# Mutating a minibinder against a TRASH domain-containing protein

The target was a TRASH domain-containing protein from Chloroflexota, or possibly one domain of it.

Target sequence: MNSFNMRKFYPTGQEFEIDPVCEMKVDPKNPPFQVVHKGRTYYFCSEVCKHLFERIPDQYVRIEEDKV

Starting binder sequence: GNHNNSKKNKAEIIRARKKLEAAGRIMLKEARIAIKKDPDEGFDAFAMQAVQLRSELLEEVPDNPDAQEFIRRHVHMLLMEAFRIYKAVLQ

Every structure and binding outcome described here was computed, and none was measured.

## Helix 2 and the edge of the site

Round 1 put alanine in place of the binder's Val51 and asparagine in place of Glu56. The short version was better predicted binding, and this design became the parent sequence. Val51 had grazed target Tyr60, whereas the smaller alanine grazed target Gln59, and position 56 made no lasting contact in either form. Such faint contacts did not explain the gain or show which mutation supplied it.

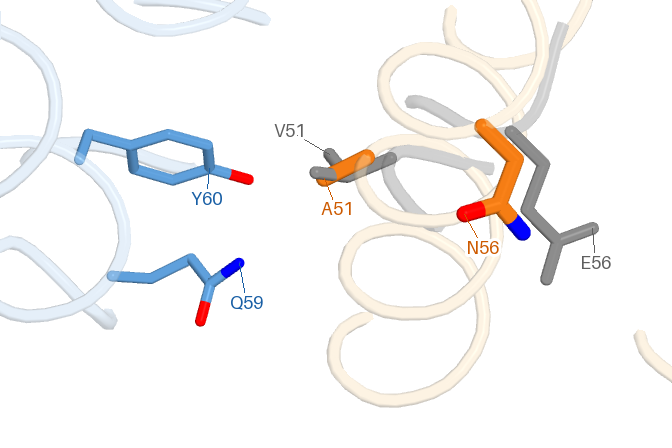
Alanine in place of Val51 and asparagine in place of Glu56, with old side chains gray, new ones orange, and target Gln59 and Tyr60 blue. The close-ups each come from a single predicted structure, whose polar contacts are dashed; some don't hold up in repeat predictions, and the text doesn't count them.

Round 2 tried leucine in place of the binder's Met48. The predicted effect on binding, judged against the parent sequence, was neutral. Leucine rested against target Gln59, which methionine had only brushed, but a hydrocarbon against a polar side chain presumably offered little. Methionine stayed.

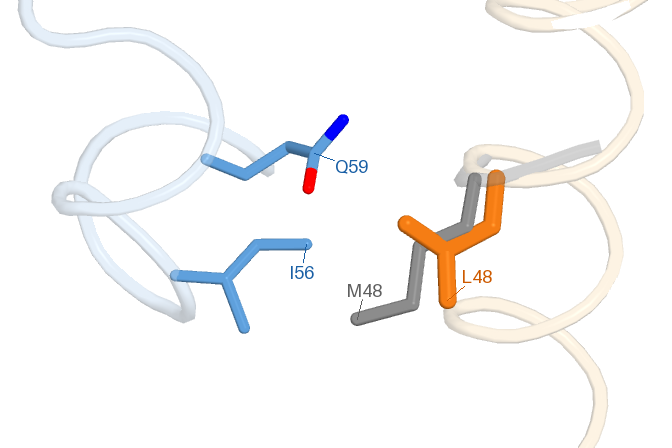
Leucine in place of Met48, with target Ile56 and Gln59.

## Facing the target's helix

Round 3 gave the binder proline in place of Gly1, leucine in place of Met48 and aspartate in place of Phe83. Under these mutations, modelled affinity fell steeply, and none was kept. Position 1 stayed off the interface, and position 48 still skimmed target Gln59. Phe83 had covered target Glu47, Val48 and His51, but aspartate reached only Val48. Binder His76 also lost its contact with target Cys45 and its hydrogen bond to Ser46. Trading a broad ring for a negative charge near Glu47 was the likeliest cause, though it was not tested alone.

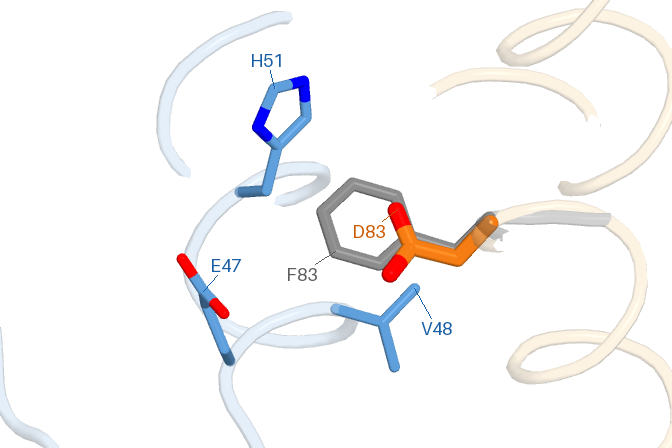
Aspartate in place of Phe83, with target Glu47, Val48 and His51.

Round 4 brought arginine in place of the binder's Lys10, leucine in place of Phe43 and tyrosine in place of His74. In short, binding was predicted to improve, and all three entered the parent sequence. Positions 10 and 74 had no steady partner on the target. Phe43 had lain across target Val48, His51 and Leu52, while leucine kept only Leu52. Meanwhile binder Asp44 settled against target Arg55, and binder Tyr86 gained a hydrogen bond to target His51. The smaller side chain may have let the helices seat differently, but the credit could not be divided.

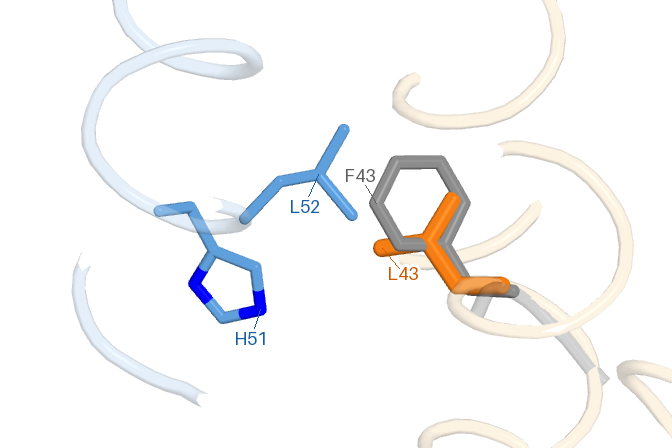
Leucine in place of Phe43, with target His51 and Leu52 and the old binder overlaid on the new pose.

Round 5 combined tyrosine in place of the binder's Arg54, tyrosine in place of Leu79 and isoleucine in place of Phe83. The computed effect was a large reduction in binding, so the parent sequence stood. Arg54 had hydrogen-bonded to the backbone of target Val21, lain against Cys22 and formed a salt bridge with Glu23. Leu79 had nestled against target Val48 and Leu52, next to the patch under Phe83. The mutant could not be placed reliably on the target, so there were no trustworthy new contacts to compare.

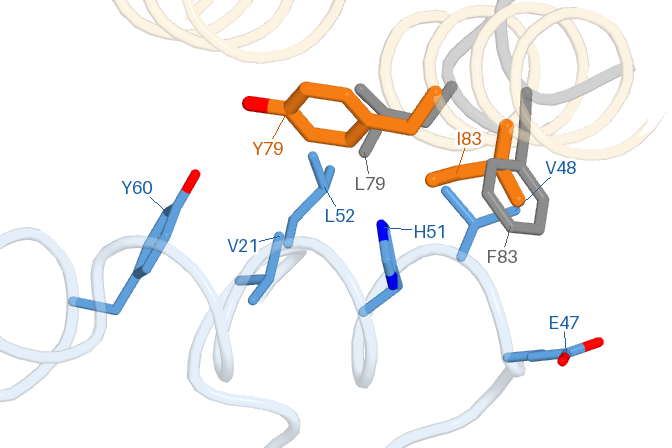
Tyrosine in place of Leu79 and isoleucine in place of Phe83, with target Val21, Glu47, Val48, His51, Leu52 and Tyr60.

## The C-terminal stretch of helix 3

Round 6 put leucine in place of the binder's Tyr86. Predicted affinity hardly moved, and the mutation was not adopted. Tyrosine had leaned on target His51 and hydrogen-bonded to it, while leucine made no persistent contact. That bond was apparently worth little, perhaps because water could satisfy both partners equally well.

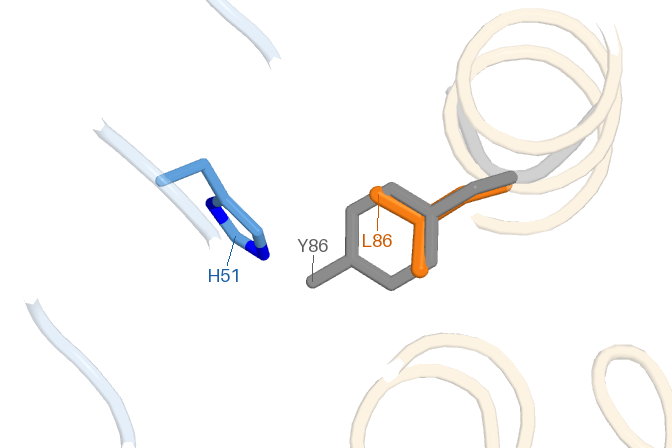
Leucine in place of Tyr86, with target His51.

Round 7 tried arginine in place of the same Tyr86. The upshot was better predicted binding, and Arg86 joined the parent sequence. Arginine gave up the hydrogen bond and only brushed target His51, so direct contacts did not account for the improvement.

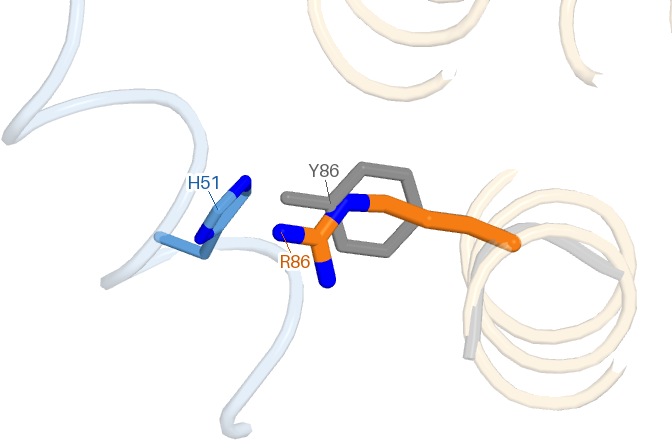
Arginine in place of Tyr86, with target His51 and the old binder overlaid on the new pose.

Round 8 introduced arginine in place of the binder's Ala88. Its modelled effect on binding was neutral, and alanine stayed. Neither residue engaged the target, so extra positive charge in this stretch did not seem useful in itself.

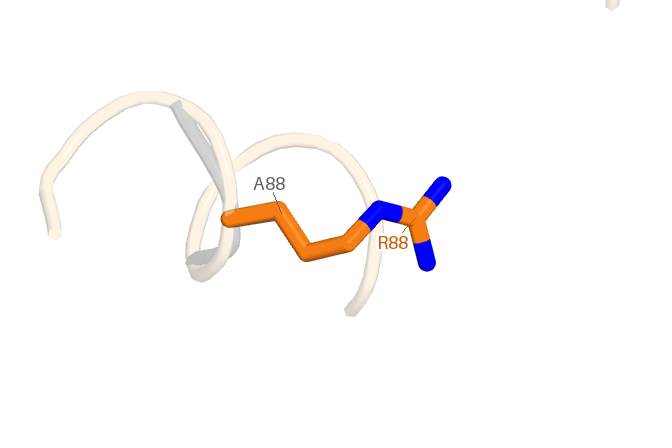
Arginine in place of Ala88, with no target residue near enough to draw.

## The middle of the site and the target's loops

Round 9 paired aspartate in place of the binder's Glu41 with glutamate in place of Leu79. Expected affinity moved downward, and both were discarded. The shorter Asp41 lost the salt bridge to target Arg55, as did neighbouring binder Asp40. Glu79 kept target Leu52 but let go of Val48, and binder His76 lost its hydrogen bond to target Ser46. Weaker charge pairing, a carboxylate on a hydrophobic patch, or both could have been responsible.

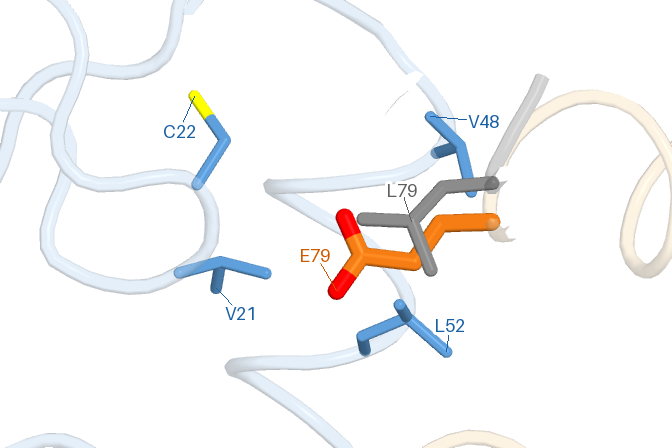
Glutamate in place of Leu79, with target Val21, Cys22, Val48 and Leu52.

Round 10 put serine in place of the binder's Arg72 and methionine in place of Leu79. Put briefly, predicted binding was much worse, and neither was retained. Arg72 had formed a salt bridge with target Glu23, whereas serine merely skimmed Cys22. Methionine left target Val48 and Leu52 for Val21 and Cys22, and binder Asp44 came away from target Ile56. A flexible, unbranched chain may have fitted less well than leucine, but its effect could not be separated from the serine's.

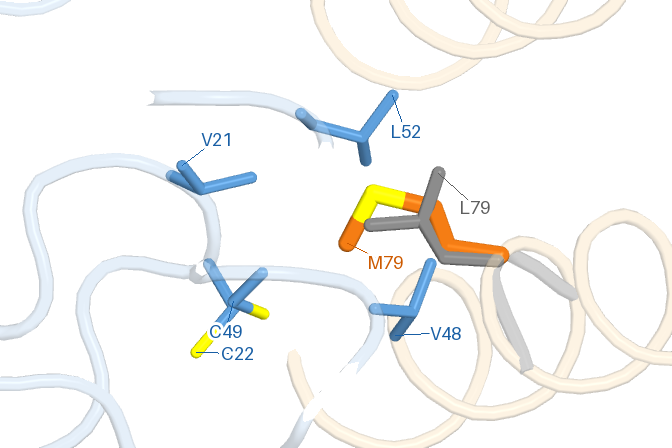
Methionine in place of Leu79, with target Val21, Cys22, Val48, Cys49 and Leu52 and the old binder overlaid on the new pose.

Round 11 tested phenylalanine in place of the binder's Arg54. Against the parent sequence, the effect was a large predicted loss of binding, so arginine stayed. The ring still lay against target Glu23, but the salt bridge, the Cys22 contact and the hydrogen bond to the Val21 backbone were gone. This lone mutation suggested that the site needed arginine's charge and hydrogen-bond donors, which bulk could not replace.

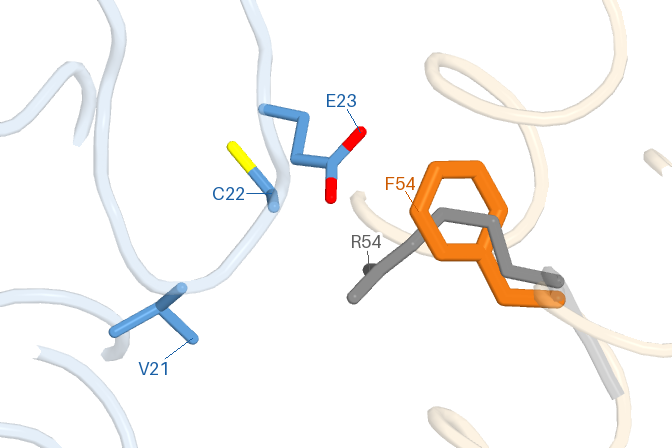
Phenylalanine in place of Arg54, with target Val21, Cys22 and Glu23.

Round 12 put glycine in place of the binder's Ala47. Computed affinity stayed about level, and the parent sequence was unchanged. Alanine's methyl group had rested on target Leu52, while glycine made only glancing contact with Leu52 and Tyr60. Binder Leu79 also lost touch with Leu52, so some looseness there appeared tolerable.

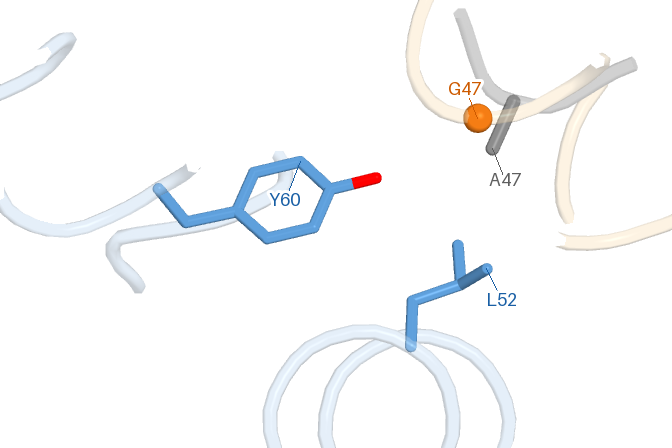
Glycine in place of Ala47, with target Leu52 and Tyr60.

## Along helix 3 and beside the target's strand

Round 13 combined leucine in place of the binder's Arg73, glutamine in place of Phe83 and isoleucine in place of Arg86. The short version was far weaker predicted binding, and the set was dropped. Leu73 scarcely reached target Met24, on which arginine had rested, and Ile86 lost the light touch on target His51. Gln83 met target Val48 and hydrogen-bonded to its backbone, but abandoned Glu47 and His51.

The rest of the interface shifted too. Binder Leu43 gained target Val48, binder Met80 gained Ser46, and binder Leu79 exchanged Val48 for Cys22. Binder Arg54 lost target Cys22, and binder His76 lost its bond to Ser46. The new contacts apparently did not compensate for the old.

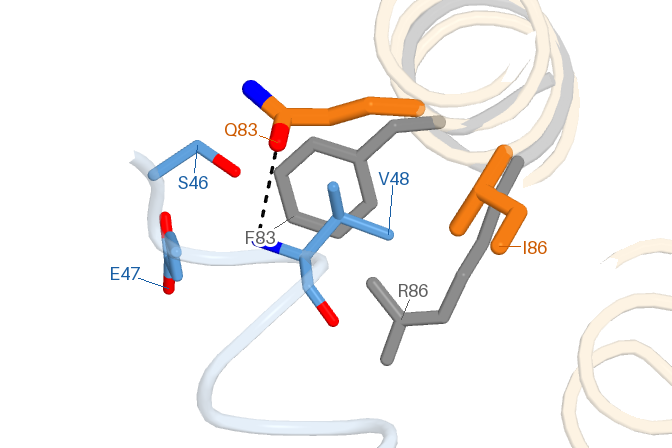
Glutamine in place of Phe83 and isoleucine in place of Arg86, with target Ser46, Glu47 and Val48 and the old binder overlaid on the new pose.

Round 14 brought tyrosine in place of the binder's Arg73 and methionine in place of Leu79. The modelled effect was reduced binding, and neither was kept. Tyrosine preserved the contact with target Met24, but methionine again left target Val48 and Leu52, this time for Val21, and binder His76 lost its bond to target Ser46. The repeated drift cast suspicion on methionine without isolating it.

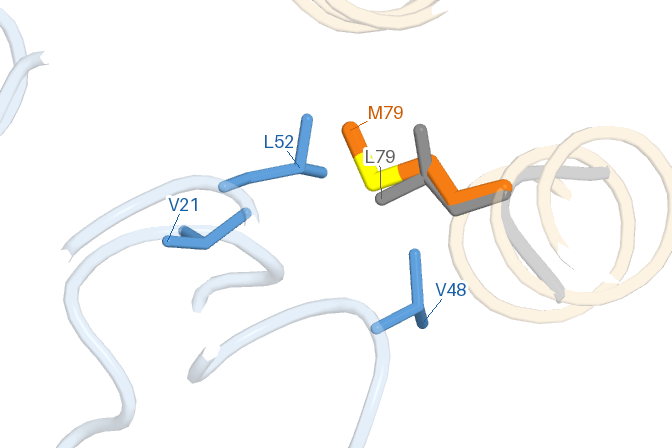
Methionine in place of Leu79, with target Val21, Val48 and Leu52 and the old binder overlaid on the new pose.

Round 15 put leucine in place of the binder's Arg73, leucine in place of Phe83 and asparagine in place of Arg86. Under these mutations, predicted affinity dropped sharply, leaving the parent sequence as it was. Leu73 only grazed target Met24, Asn86 found no steady partner, and Leu83 held target Val48 without reaching Glu47 or His51. Hydrophobicity without the ring's breadth may have been insufficient, although the two lost arginines could also have mattered.

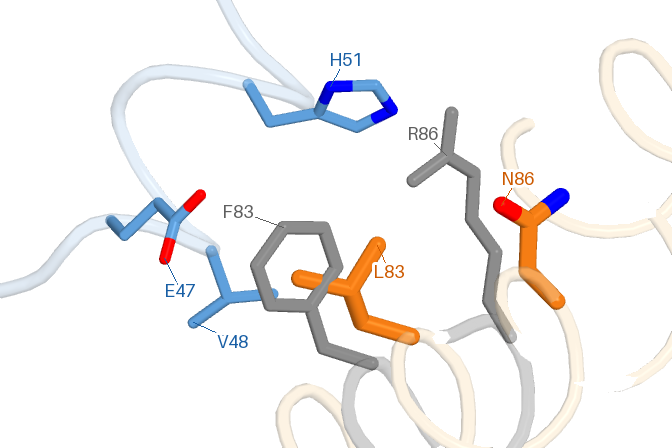
Leucine in place of Phe83 and asparagine in place of Arg86, with target Glu47, Val48 and His51.

Round 16 gave the binder proline in place of Gly1, lysine in place of Arg10 and isoleucine in place of Leu58. In brief, no real change in binding was predicted, and none was carried forward. Positions 1 and 10 remained off the interface, and isoleucine lost leucine's faint contact with target Glu23. Binder Arg72 also lost its salt bridge to Glu23, suggesting that this pairing was dispensable.

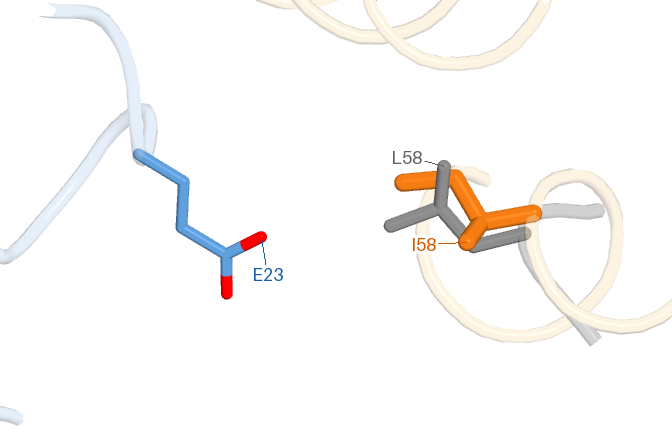
Isoleucine in place of Leu58, with target Glu23.

## The interface as a whole

The best design emerged from round 7 and was predicted to bind far better than the start, with a confidently modelled interface. Its new residues were Arg10, Leu43, Ala51, Asn56, Tyr74 and Arg86.

Final binder sequence: GNHNNSKKNRAEIIRARKKLEAAGRIMLKEARIAIKKDPDEGLDAFAMQAAQLRSNLLEEVPDNPDAQEFIRRYVHMLLMEAFRIRKAVLQ

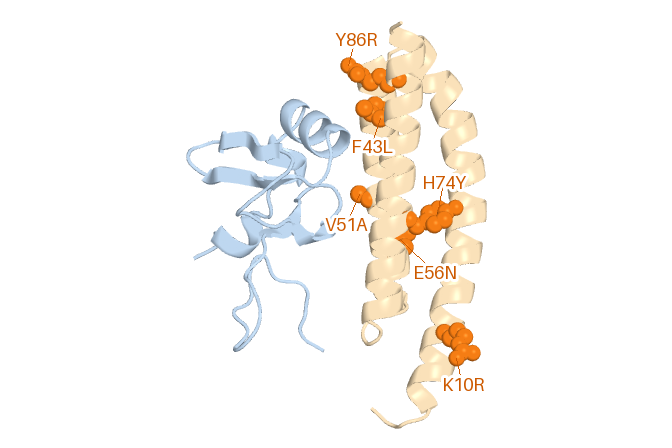
The whole final complex, with the target pale blue, the binder pale orange and side chains that differ from the start as orange spheres.

The predictions most clearly favored arginine at binder position 54, engaging target Glu23 and the Val21 backbone. On the evidence of combined mutations, they also favored leucine at 79 against target Val48 and Leu52, and a phenylalanine ring at 83 spanning Glu47, Val48 and His51. Around these, the best design held His76 against target Cys22, Met24, Cys45 and Ser46, and Arg73 against target Met24. Its acidic residues at 40, 41 and 44 paired with target Arg55, and its Lys87 with target Glu47, though none of these surrounding positions was tested alone.

The predictions disfavored an aromatic residue at binder position 54, and every design that replaced Leu79 or Phe83, even with another hydrophobic side chain. They favored keeping that core and varying its surroundings, as with arginine at 86, where modelled binding improved even as direct contact diminished.